Engineer: The target is a putative mobilization protein from Lactobacillaceae.

Target sequence: MTAQKKRTQINVRLDELELEKVKYSADVLGLSVGQYVKQVVTKSPLIEPKFSPDFQKTAIRQLVGIANNLNQLTRLAHINGTTSTQQAIDQLRKEVDLLWQQLAK

Starting minibinder: SNNMTKEEIEARVIELGEKALKQAQTLLDIGVENMGDFTEETLEDLQSRVSKLQDTVKEIEDLVL

The predicted pose of the binder on its target:
């Protein structure tokens, strides 16, 4: 809100294939290259982290603790030879890994 | 419909994360206590507790995915 509105310029270098793609896309839309680039960039959403940094730090620490405990339990289940319990723990480990990937970006 | 704010979602996920961590610690404690011979009763208890932990993890997934 406090940003001052003024006209300014940026310069971007493109290789030949990038430029060809931009020219083609602009032509399809009936726009100049400059008009096309401006429209695409200004319509793009502002890139913000999905989660706050403090949340990510805490949640990742919790998930690492859960993963460590599940890894230890997997070794105990292997020693005791229980297939259905091992399979359930392995599936849960996979679910924890998916959460890790989401929280790590 | 989800009416939670980002801050409320993050707080709920941290709360569920602590619950899941305690559930995983309890699972490990039971495994260590019974190391060497899991009775049928112990196996049923472990499987039930794994299912409850899966439910907690699923609740977290629904909030973040």
């Amino acid at each position: 809100m406090t940003a001052q509105k003024k006209r300014t310029q940026i310069n971007v270098r493109l290789d030949e294939l990038e430029l060809e793609k931009v020219k083609y896309s602009a032509d399809v839309l009936g726009l100049s290259v400059g008009q096309y680039v401006k429209q695409v960039v200004t319509k793009s959403p502002l890139i913000e982290p999905k989660f706050s940094p403090d949340f990510q730090k805490t949640a990742i620490r919790q998930l690492v603790g859960i993963a460590n405990n599940l890894n230890q339990l997997t070794r105990l289940a292997h020693i005791n030879g229980t297939t259905s319990t091992q399979q359930a723990i392995d599936q849960l480990r996979k679910e924890v890994d998916l959460l890790w990937q989401q929280l790590a970006k | 419909s989800n009416n939670m704010t980002k801050e409320e979602i993050e707080a709920r996920v941290i709360e569920l994360g602590e619950k899941a961590l305690k559930q995983a610690q309890t699972l490990l404690d039971i495994g260590v206590e019974n190391m060497g011979d899991f009775t049928e009763e112990t196996l049923e208890d472990l499987q039930s507790r794994v299912s409850k932990l899966q439910d907690t993890v699923k609740e977290i997934e629904d909030l973040v995915l």

Analyst: All structures and outcomes here are computed predictions, plausible but unverified by measurement.

Engineer: The first variant combines A20W and I60K. Binder Ala20, in helix 1, grazes target Ile66, and binder Ile60, in helix 2, rests on target Leu99. True or false: these swaps strengthen predicted binding.

Analyst: False; predicted binding gets much weaker, and no reliable pose emerges. Tryptophan's bulk or a charge beside leucine could be responsible.

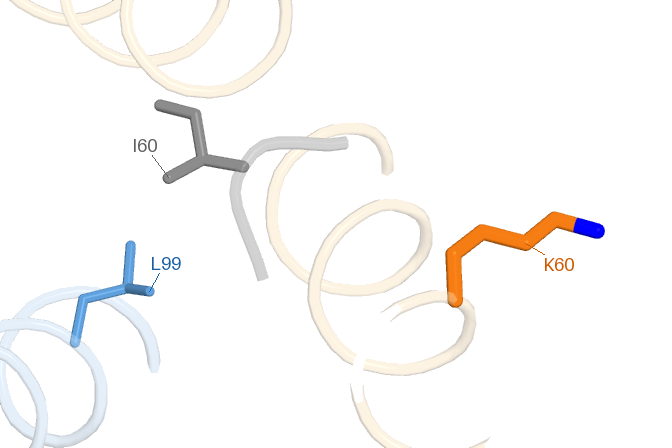
I60K laid onto the earlier pose, with the old side chain gray, the new one orange and target Leu99 blue. Each close-up shows one of several predicted models, with close polar atoms joined by dashes; a bond that most other predictions lack is treated as absent in the text.

Engineer: Binder Glu18 hydrogen-bonds to target Gln62, and binder Leu53 sits against target Leu92. What do E18Q and L53W do to the interaction?

Analyst: They loosen it greatly in the model. Without a dependable pose, the contacts cannot say why.

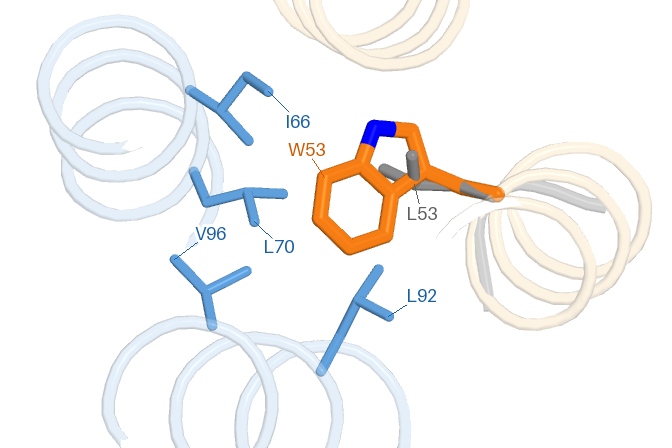
L53W with target Ile66, Leu70, Leu92 and Val96.

Engineer: Binder Ile14 lies against target Phe55, Thr58 and Ala59, with a backbone hydrogen bond to Gln62. Would I14A, plus L53G opposite target Leu92, impair recognition?

Analyst: Yes, predicted recognition suffers, so the start remains the current lead. The pose is uncertain, but both swaps remove nonpolar surface, and glycine may destabilize the helix.

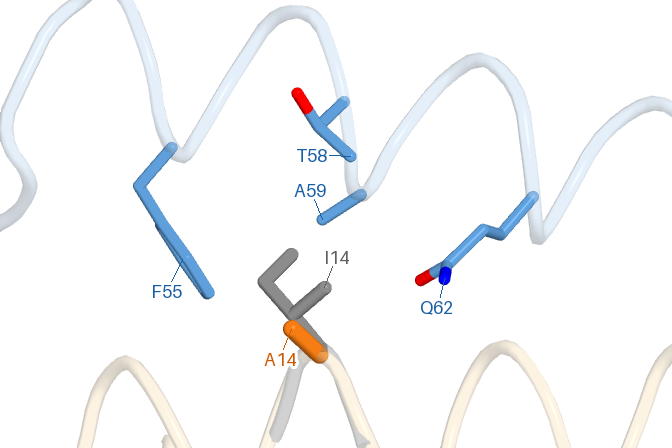
I14A laid onto the earlier pose, with target Phe55, Thr58, Ala59 and Gln62.

Engineer: Binder Leu21 meets target Gly65 and Ile66, while binder Gln47 hydrogen-bonds to target Ser84 and Thr85. True or false: L21S with Q47K changes binding very little.

Analyst: False; predicted binding improves greatly, making this the current lead. Binder Ser21 only brushes target Gln62 and Ile66, and binder Lys47 has no consistent partner. However, binder Leu43, Leu53 and Val57 gain contacts with target Thr85, Leu70 and Val96, respectively. A smaller residue at 21 may let the helices settle better, though neither swap is isolated.

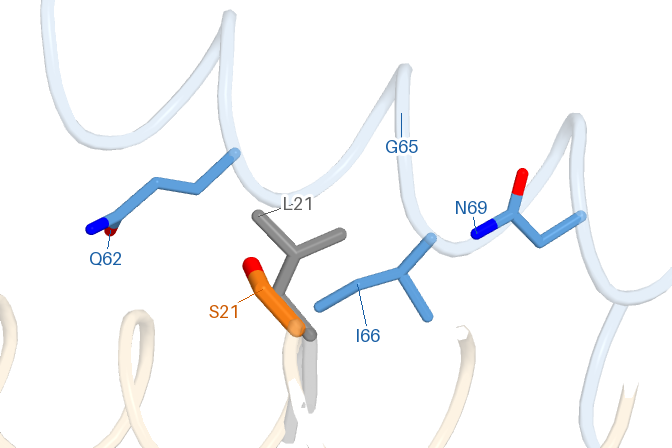
L21S with target Gln62, Gly65, Ile66 and Asn69.

Engineer: Binder Gln25, in helix 1, just reaches target Asn69. Does Q25S strengthen binding?

Analyst: No, modelled binding is far weaker. Serine skims the same residue, so the contacts do not explain the loss.

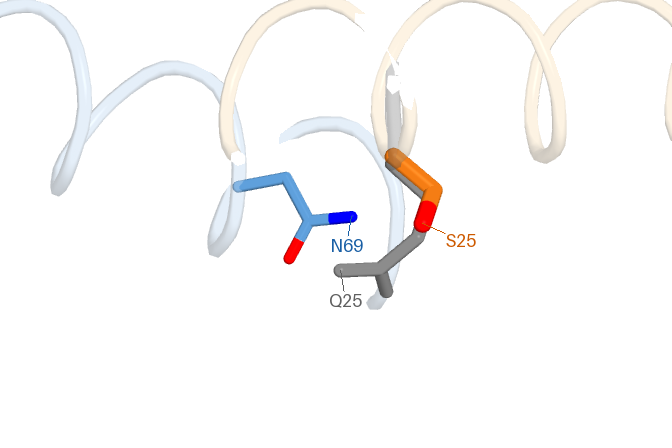
Q25S with target Asn69.

Engineer: Phe38, in the binder's loop, leans on target Asn80. Say what F38W does to the interaction.

Analyst: It tightens the predicted interaction and joins the current lead. Tryptophan covers target Leu73, Leu76, Ala77, Asn80 and Gly81, and binder Lys47 gains a hydrogen bond to target Ser84. The larger ring's coverage probably outweighs the contacts lost elsewhere.

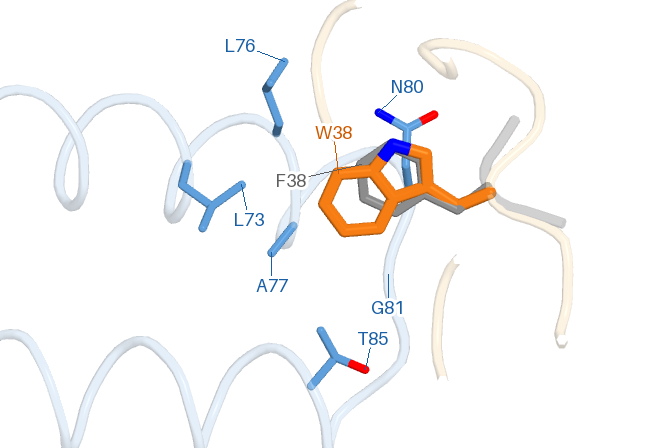
F38W with target Leu73, Leu76, Ala77, Asn80, Gly81 and Thr85.

Engineer: Binder Glu10 hydrogen-bonds to the backbone and side chain of target Ser52 and touches Phe55. Binder Val32 grazes target Leu76. E10A with V32I would impair recognition. True?

Analyst: True, severely, in the prediction. The binder sits differently, with its Ala10 near target Gly81 and Thr82 and its Ile32 against target Ile60. Losing the glutamate's hydrogen bonds may release an anchor.

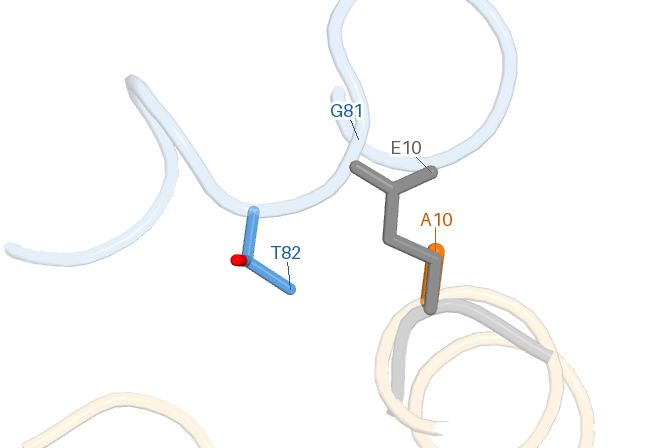
E10A with target Gly81 and Thr82, the old binder laid onto the new pose.

Engineer: Met35, in the binder's loop, rests on target Leu76. True or false: against the current lead, M35W changes little.

Analyst: True; expected binding is similar, and the swap is not kept. Tryptophan reaches target Ile79 as well as Leu76, without evident benefit.

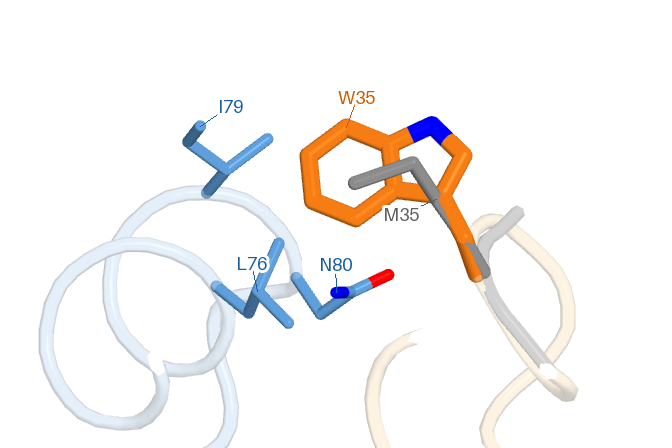
M35W with target Leu76, Ile79 and Asn80.

Engineer: E10V replaces the partner of target Ser52, and E61H replaces a glutamate touching target Leu99. Do they strengthen binding?

Analyst: No, predicted binding falls steeply. Binder Val10 meets target Phe51 and Phe55 but lacks the bonds to Ser52. Binder His61 hardly reaches target Leu99, and binder Ile14 loses contacts too. The missing hydrogen bonds are a plausible cause, though either swap may contribute.

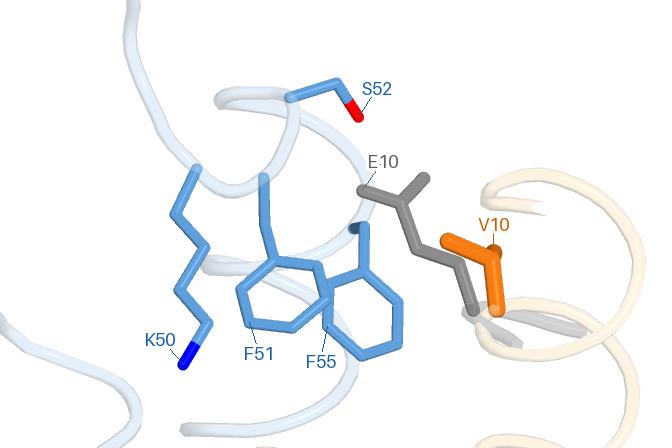
E10V with target Lys50, Phe51, Ser52 and Phe55.

Engineer: Binder Leu27 contacts target Leu73, and the binder's terminal Leu65 contacts target Gln102. What do L27I and L65S do?

Analyst: Nothing notable; the modelled interaction holds, and neither is kept. Binder Ile27 retains its partner, while binder Ser65 brushes target Lys50. Binder Val64 takes over at target Gln102, perhaps compensating.

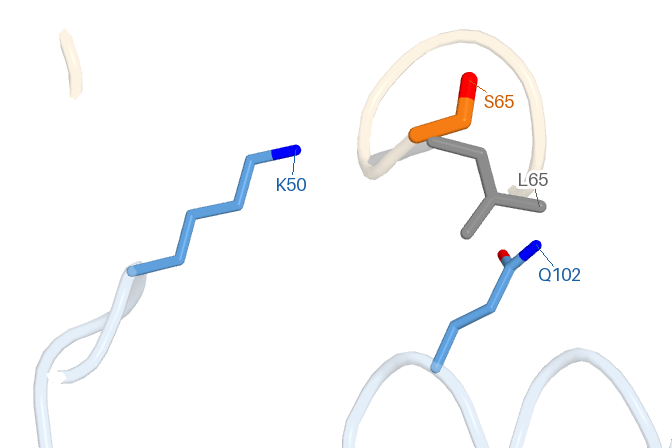
L65S with target Lys50 and Gln102.

Engineer: I14K replaces the isoleucine lying across target Phe55, Thr58 and Ala59. Would it impair recognition?

Analyst: Yes, predicted recognition declines. Lysine keeps only target Phe55, and binder Glu61 leaves target Leu99. A charged tip probably suits this largely nonpolar patch poorly.

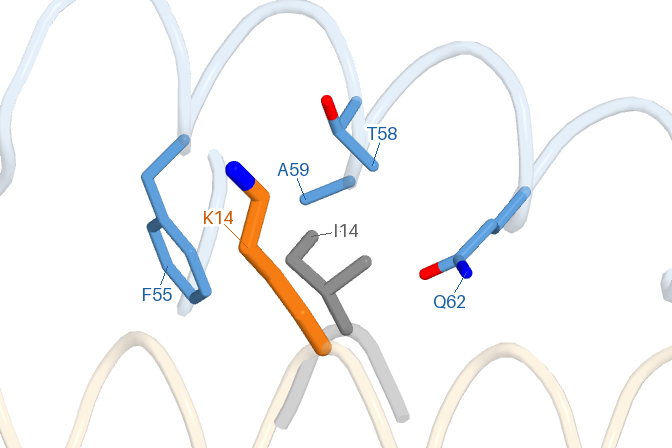
I14K with target Phe55, Thr58, Ala59 and Gln62.

Engineer: Binder Glu18 now only skims target Gln62, as binder Ala20 does target Ile66. True or false: E18H with A20I changes binding very little.

Analyst: True, as computed, so the current lead stays. Histidine remains marginal. Binder Ile20 settles against target Ile66 while binder Ala24 loses that contact, which may be an even trade.

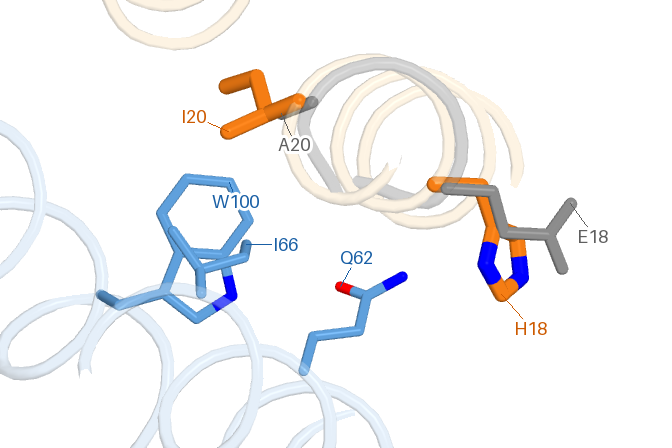
A20I and E18H with target Gln62, Ile66 and Trp100.

Engineer: E10R and L65Q replace the partners of target Ser52 and Gln102, respectively. True or false: they strengthen binding.

Analyst: False; expected binding is much weaker. Binder Arg10 keeps target Phe55 without bonding to Ser52, binder Gln65 makes only glancing contacts, and binder Lys6 loses target Phe51. Every replacement of binder Glu10 loses those hydrogen bonds and fares badly, suggesting they matter, although each comes with another swap.

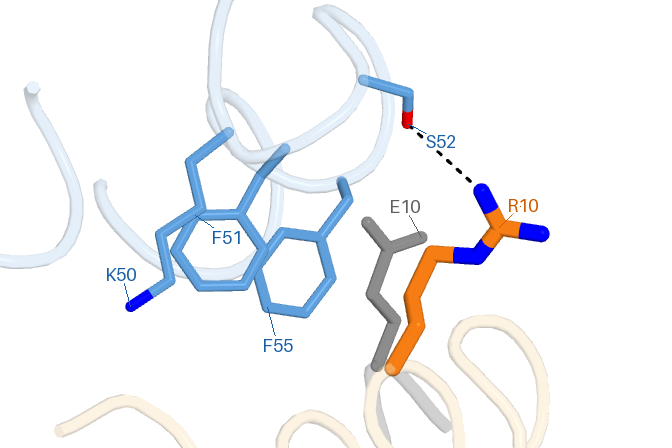
E10R with target Lys50, Phe51, Ser52 and Phe55.

Engineer: Say what I14L does where binder Ile14 meets target Phe55, Thr58 and Ala59.

Analyst: The predicted interaction holds, and isoleucine stays. Leucine preserves those contacts and the backbone hydrogen bond to target Gln62. Compared with lysine, this suggests that nonpolar bulk matters more than exact branching.

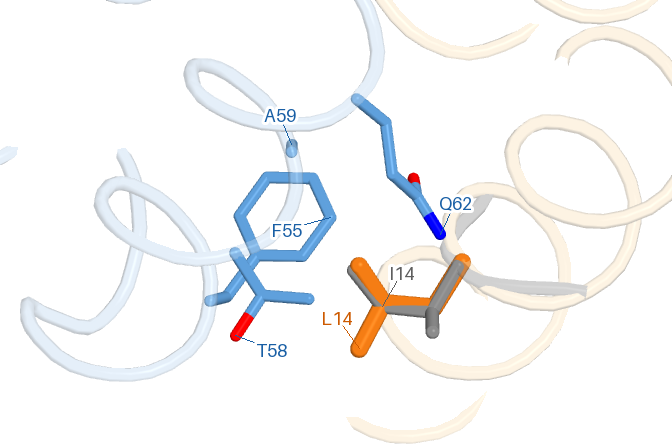
I14L with target Phe55, Thr58, Ala59 and Gln62.

Engineer: Binder Leu27 touches target Leu73, and binder Leu28 spans target Asn69, Gln72 and Leu73. L27I with L28Q would impair recognition. True?

Analyst: True; predicted recognition drops sharply. Binder Ile27 keeps its contact, while binder Gln28 hydrogen-bonds to target Asn69 but loses Leu73. Binder Gln25 also loses the hydrogen bond it makes to target Asn69 in the current lead. Since L27I is tolerated alongside L65S, the polar swap at 28 is the likelier cause.

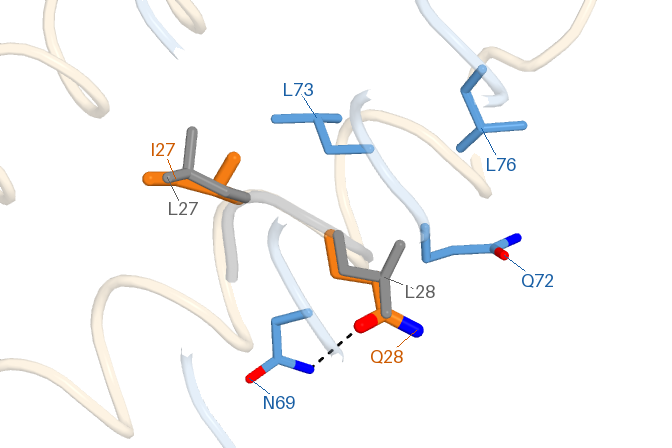
L28Q and L27I with target Asn69, Gln72, Leu73 and Leu76.

Engineer: Binder Trp38 covers the target patch from Leu73 to Gly81, and binder Lys47 bonds to target Ser84. Do W38N and K47S leave binding much the same?

Analyst: No, modelled binding deteriorates greatly. Binder Asn38 holds only target Asn80, hydrogen-bonding to its backbone, and binder Ser47 merely grazes target Thr85. Small polar side chains probably cannot replace the ring's coverage and lysine's reach.

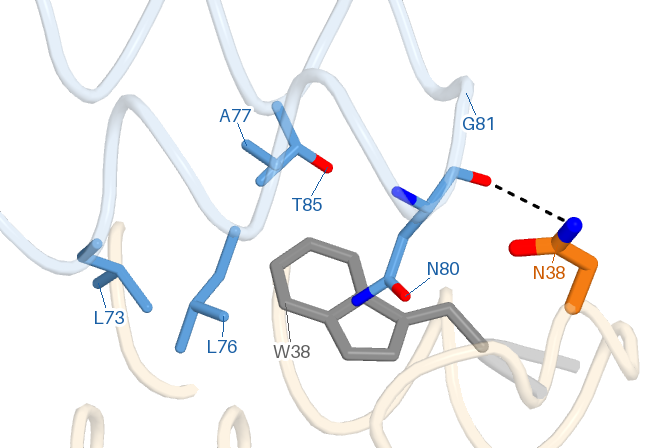
W38N with target Leu73, Leu76, Ala77, Asn80, Gly81 and Thr85.

Engineer: Binder Gly31, in helix 1, lightly touches target Leu73 and Leu76, and binder Met35 rests on the latter. Do G31V and M35Y strengthen binding?

Analyst: No, predicted binding is far weaker. Valine presses against both leucines, and tyrosine shifts to target Ile79 and Asn80. Binder Ala24 loses target Ile66, and binder Gln25 and Leu28 lose target Asn69. The added bulk may lever helix 1 away.

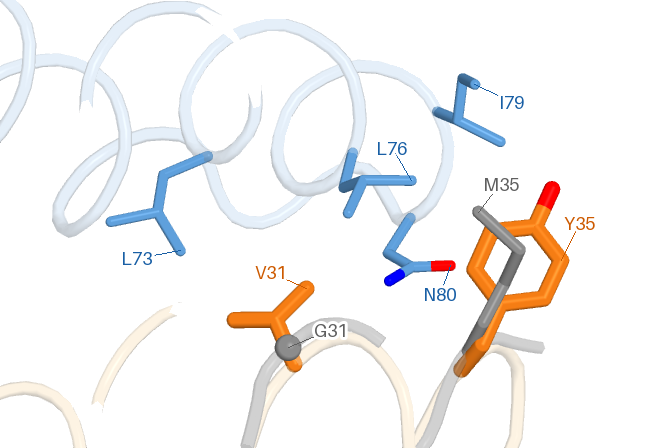
M35Y and G31V with target Leu73, Leu76, Ile79 and Asn80.

Engineer: Binder Gly17, also in helix 1, scarcely reaches target Gln62 and Ile66. What does G17L do, together with M35F opposite target Leu76?

Analyst: The pair tightens the predicted interaction, and this variant becomes the current lead. Binder Leu17 nestles against target Ala59, Gln62 and Leu63, while binder Phe35 covers target Leu76 and Ile79. Leucine may fill a gap and steady the helix. Phenylalanine's contacts resemble those of the neutral M35W, which points toward G17L without isolating it.

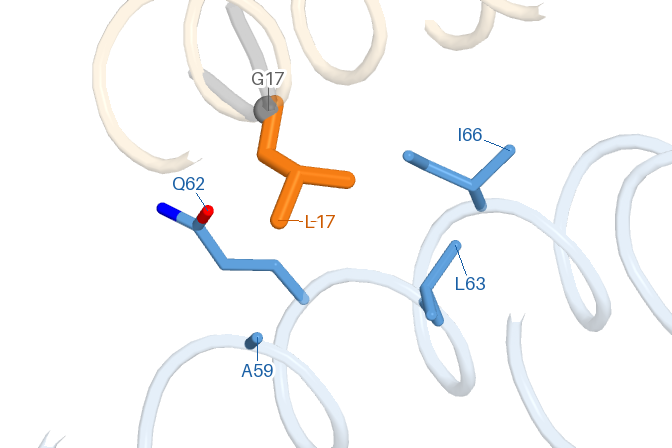
G17L with target Ala59, Gln62, Leu63 and Ile66.

Engineer: Binder Leu27 and Leu53 contact target Leu73 and Leu92, respectively. Would L27M with L53W impair recognition?

Analyst: No, predicted recognition stays steady, and neither is kept. Methionine adds target Leu92, and tryptophan spreads over target Ile66, Leu70, Leu92, Glu95 and Val96. Losses at binder Ala24 and Asp37 may offset these gains. The earlier setback with L53W may therefore reflect E18Q or the different surrounding sequence.

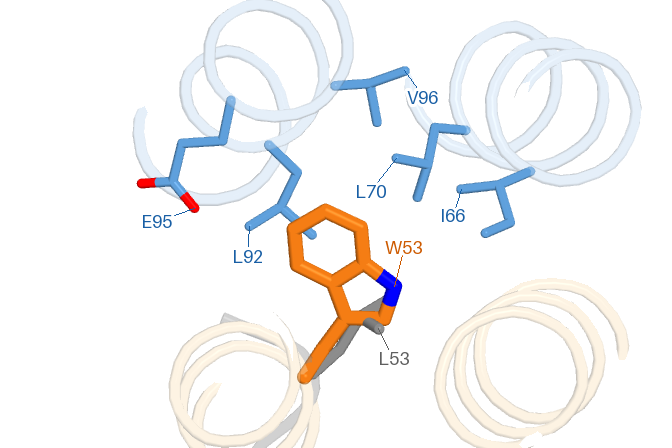
L53W with target Ile66, Leu70, Leu92, Glu95 and Val96.

Engineer: Which design is best overall?

Analyst: The one carrying G17L, L21S, M35F, F38W and Q47K. It has a confidently modelled interface and is predicted to bind far better than the start.

Its sequence: SNNMTKEEIEARVIELLEKASKQAQTLLDIGVENFGDWTEETLEDLKSRVSKLQDTVKEIEDLVL

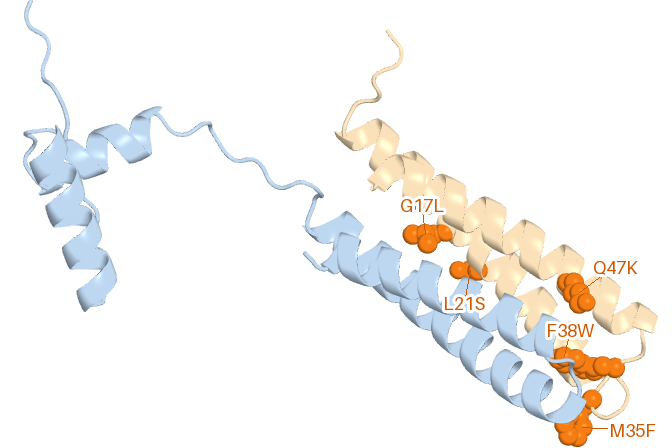
The whole final complex, with the target pale blue, the binder pale orange and side chains that differ from the start as orange spheres.

Engineer: What does this target want from a binder?

Analyst: The predictions favor nonpolar coverage with a few well-placed hydrogen bonds. On binder helix 1, that means glutamate at 10 for target Ser52, isoleucine or leucine at 14 and leucine at 17 around target Ala59, glutamine at 25 for target Asn69, and leucine at 28 for target Leu73. In the binder's loop, they favor tryptophan at 38 and a nonpolar residue at 35 that stays on target Leu76. On helix 2, binder Leu53, Val57 and Ile60 cover target Leu92 and Leu99. Binder Ser21 and Lys47 are favored as a pair, while position 27 accepts several nonpolar side chains.

The predictions argue against replacing binder Glu10, putting lysine at 14, shortening 25 to serine, introducing polar residues at 28 or 38, or enlarging 31 and 35 together, though several of these cautions rest on paired swaps. Extra contacts alone do not ensure better predicted binding, especially when they displace existing ones.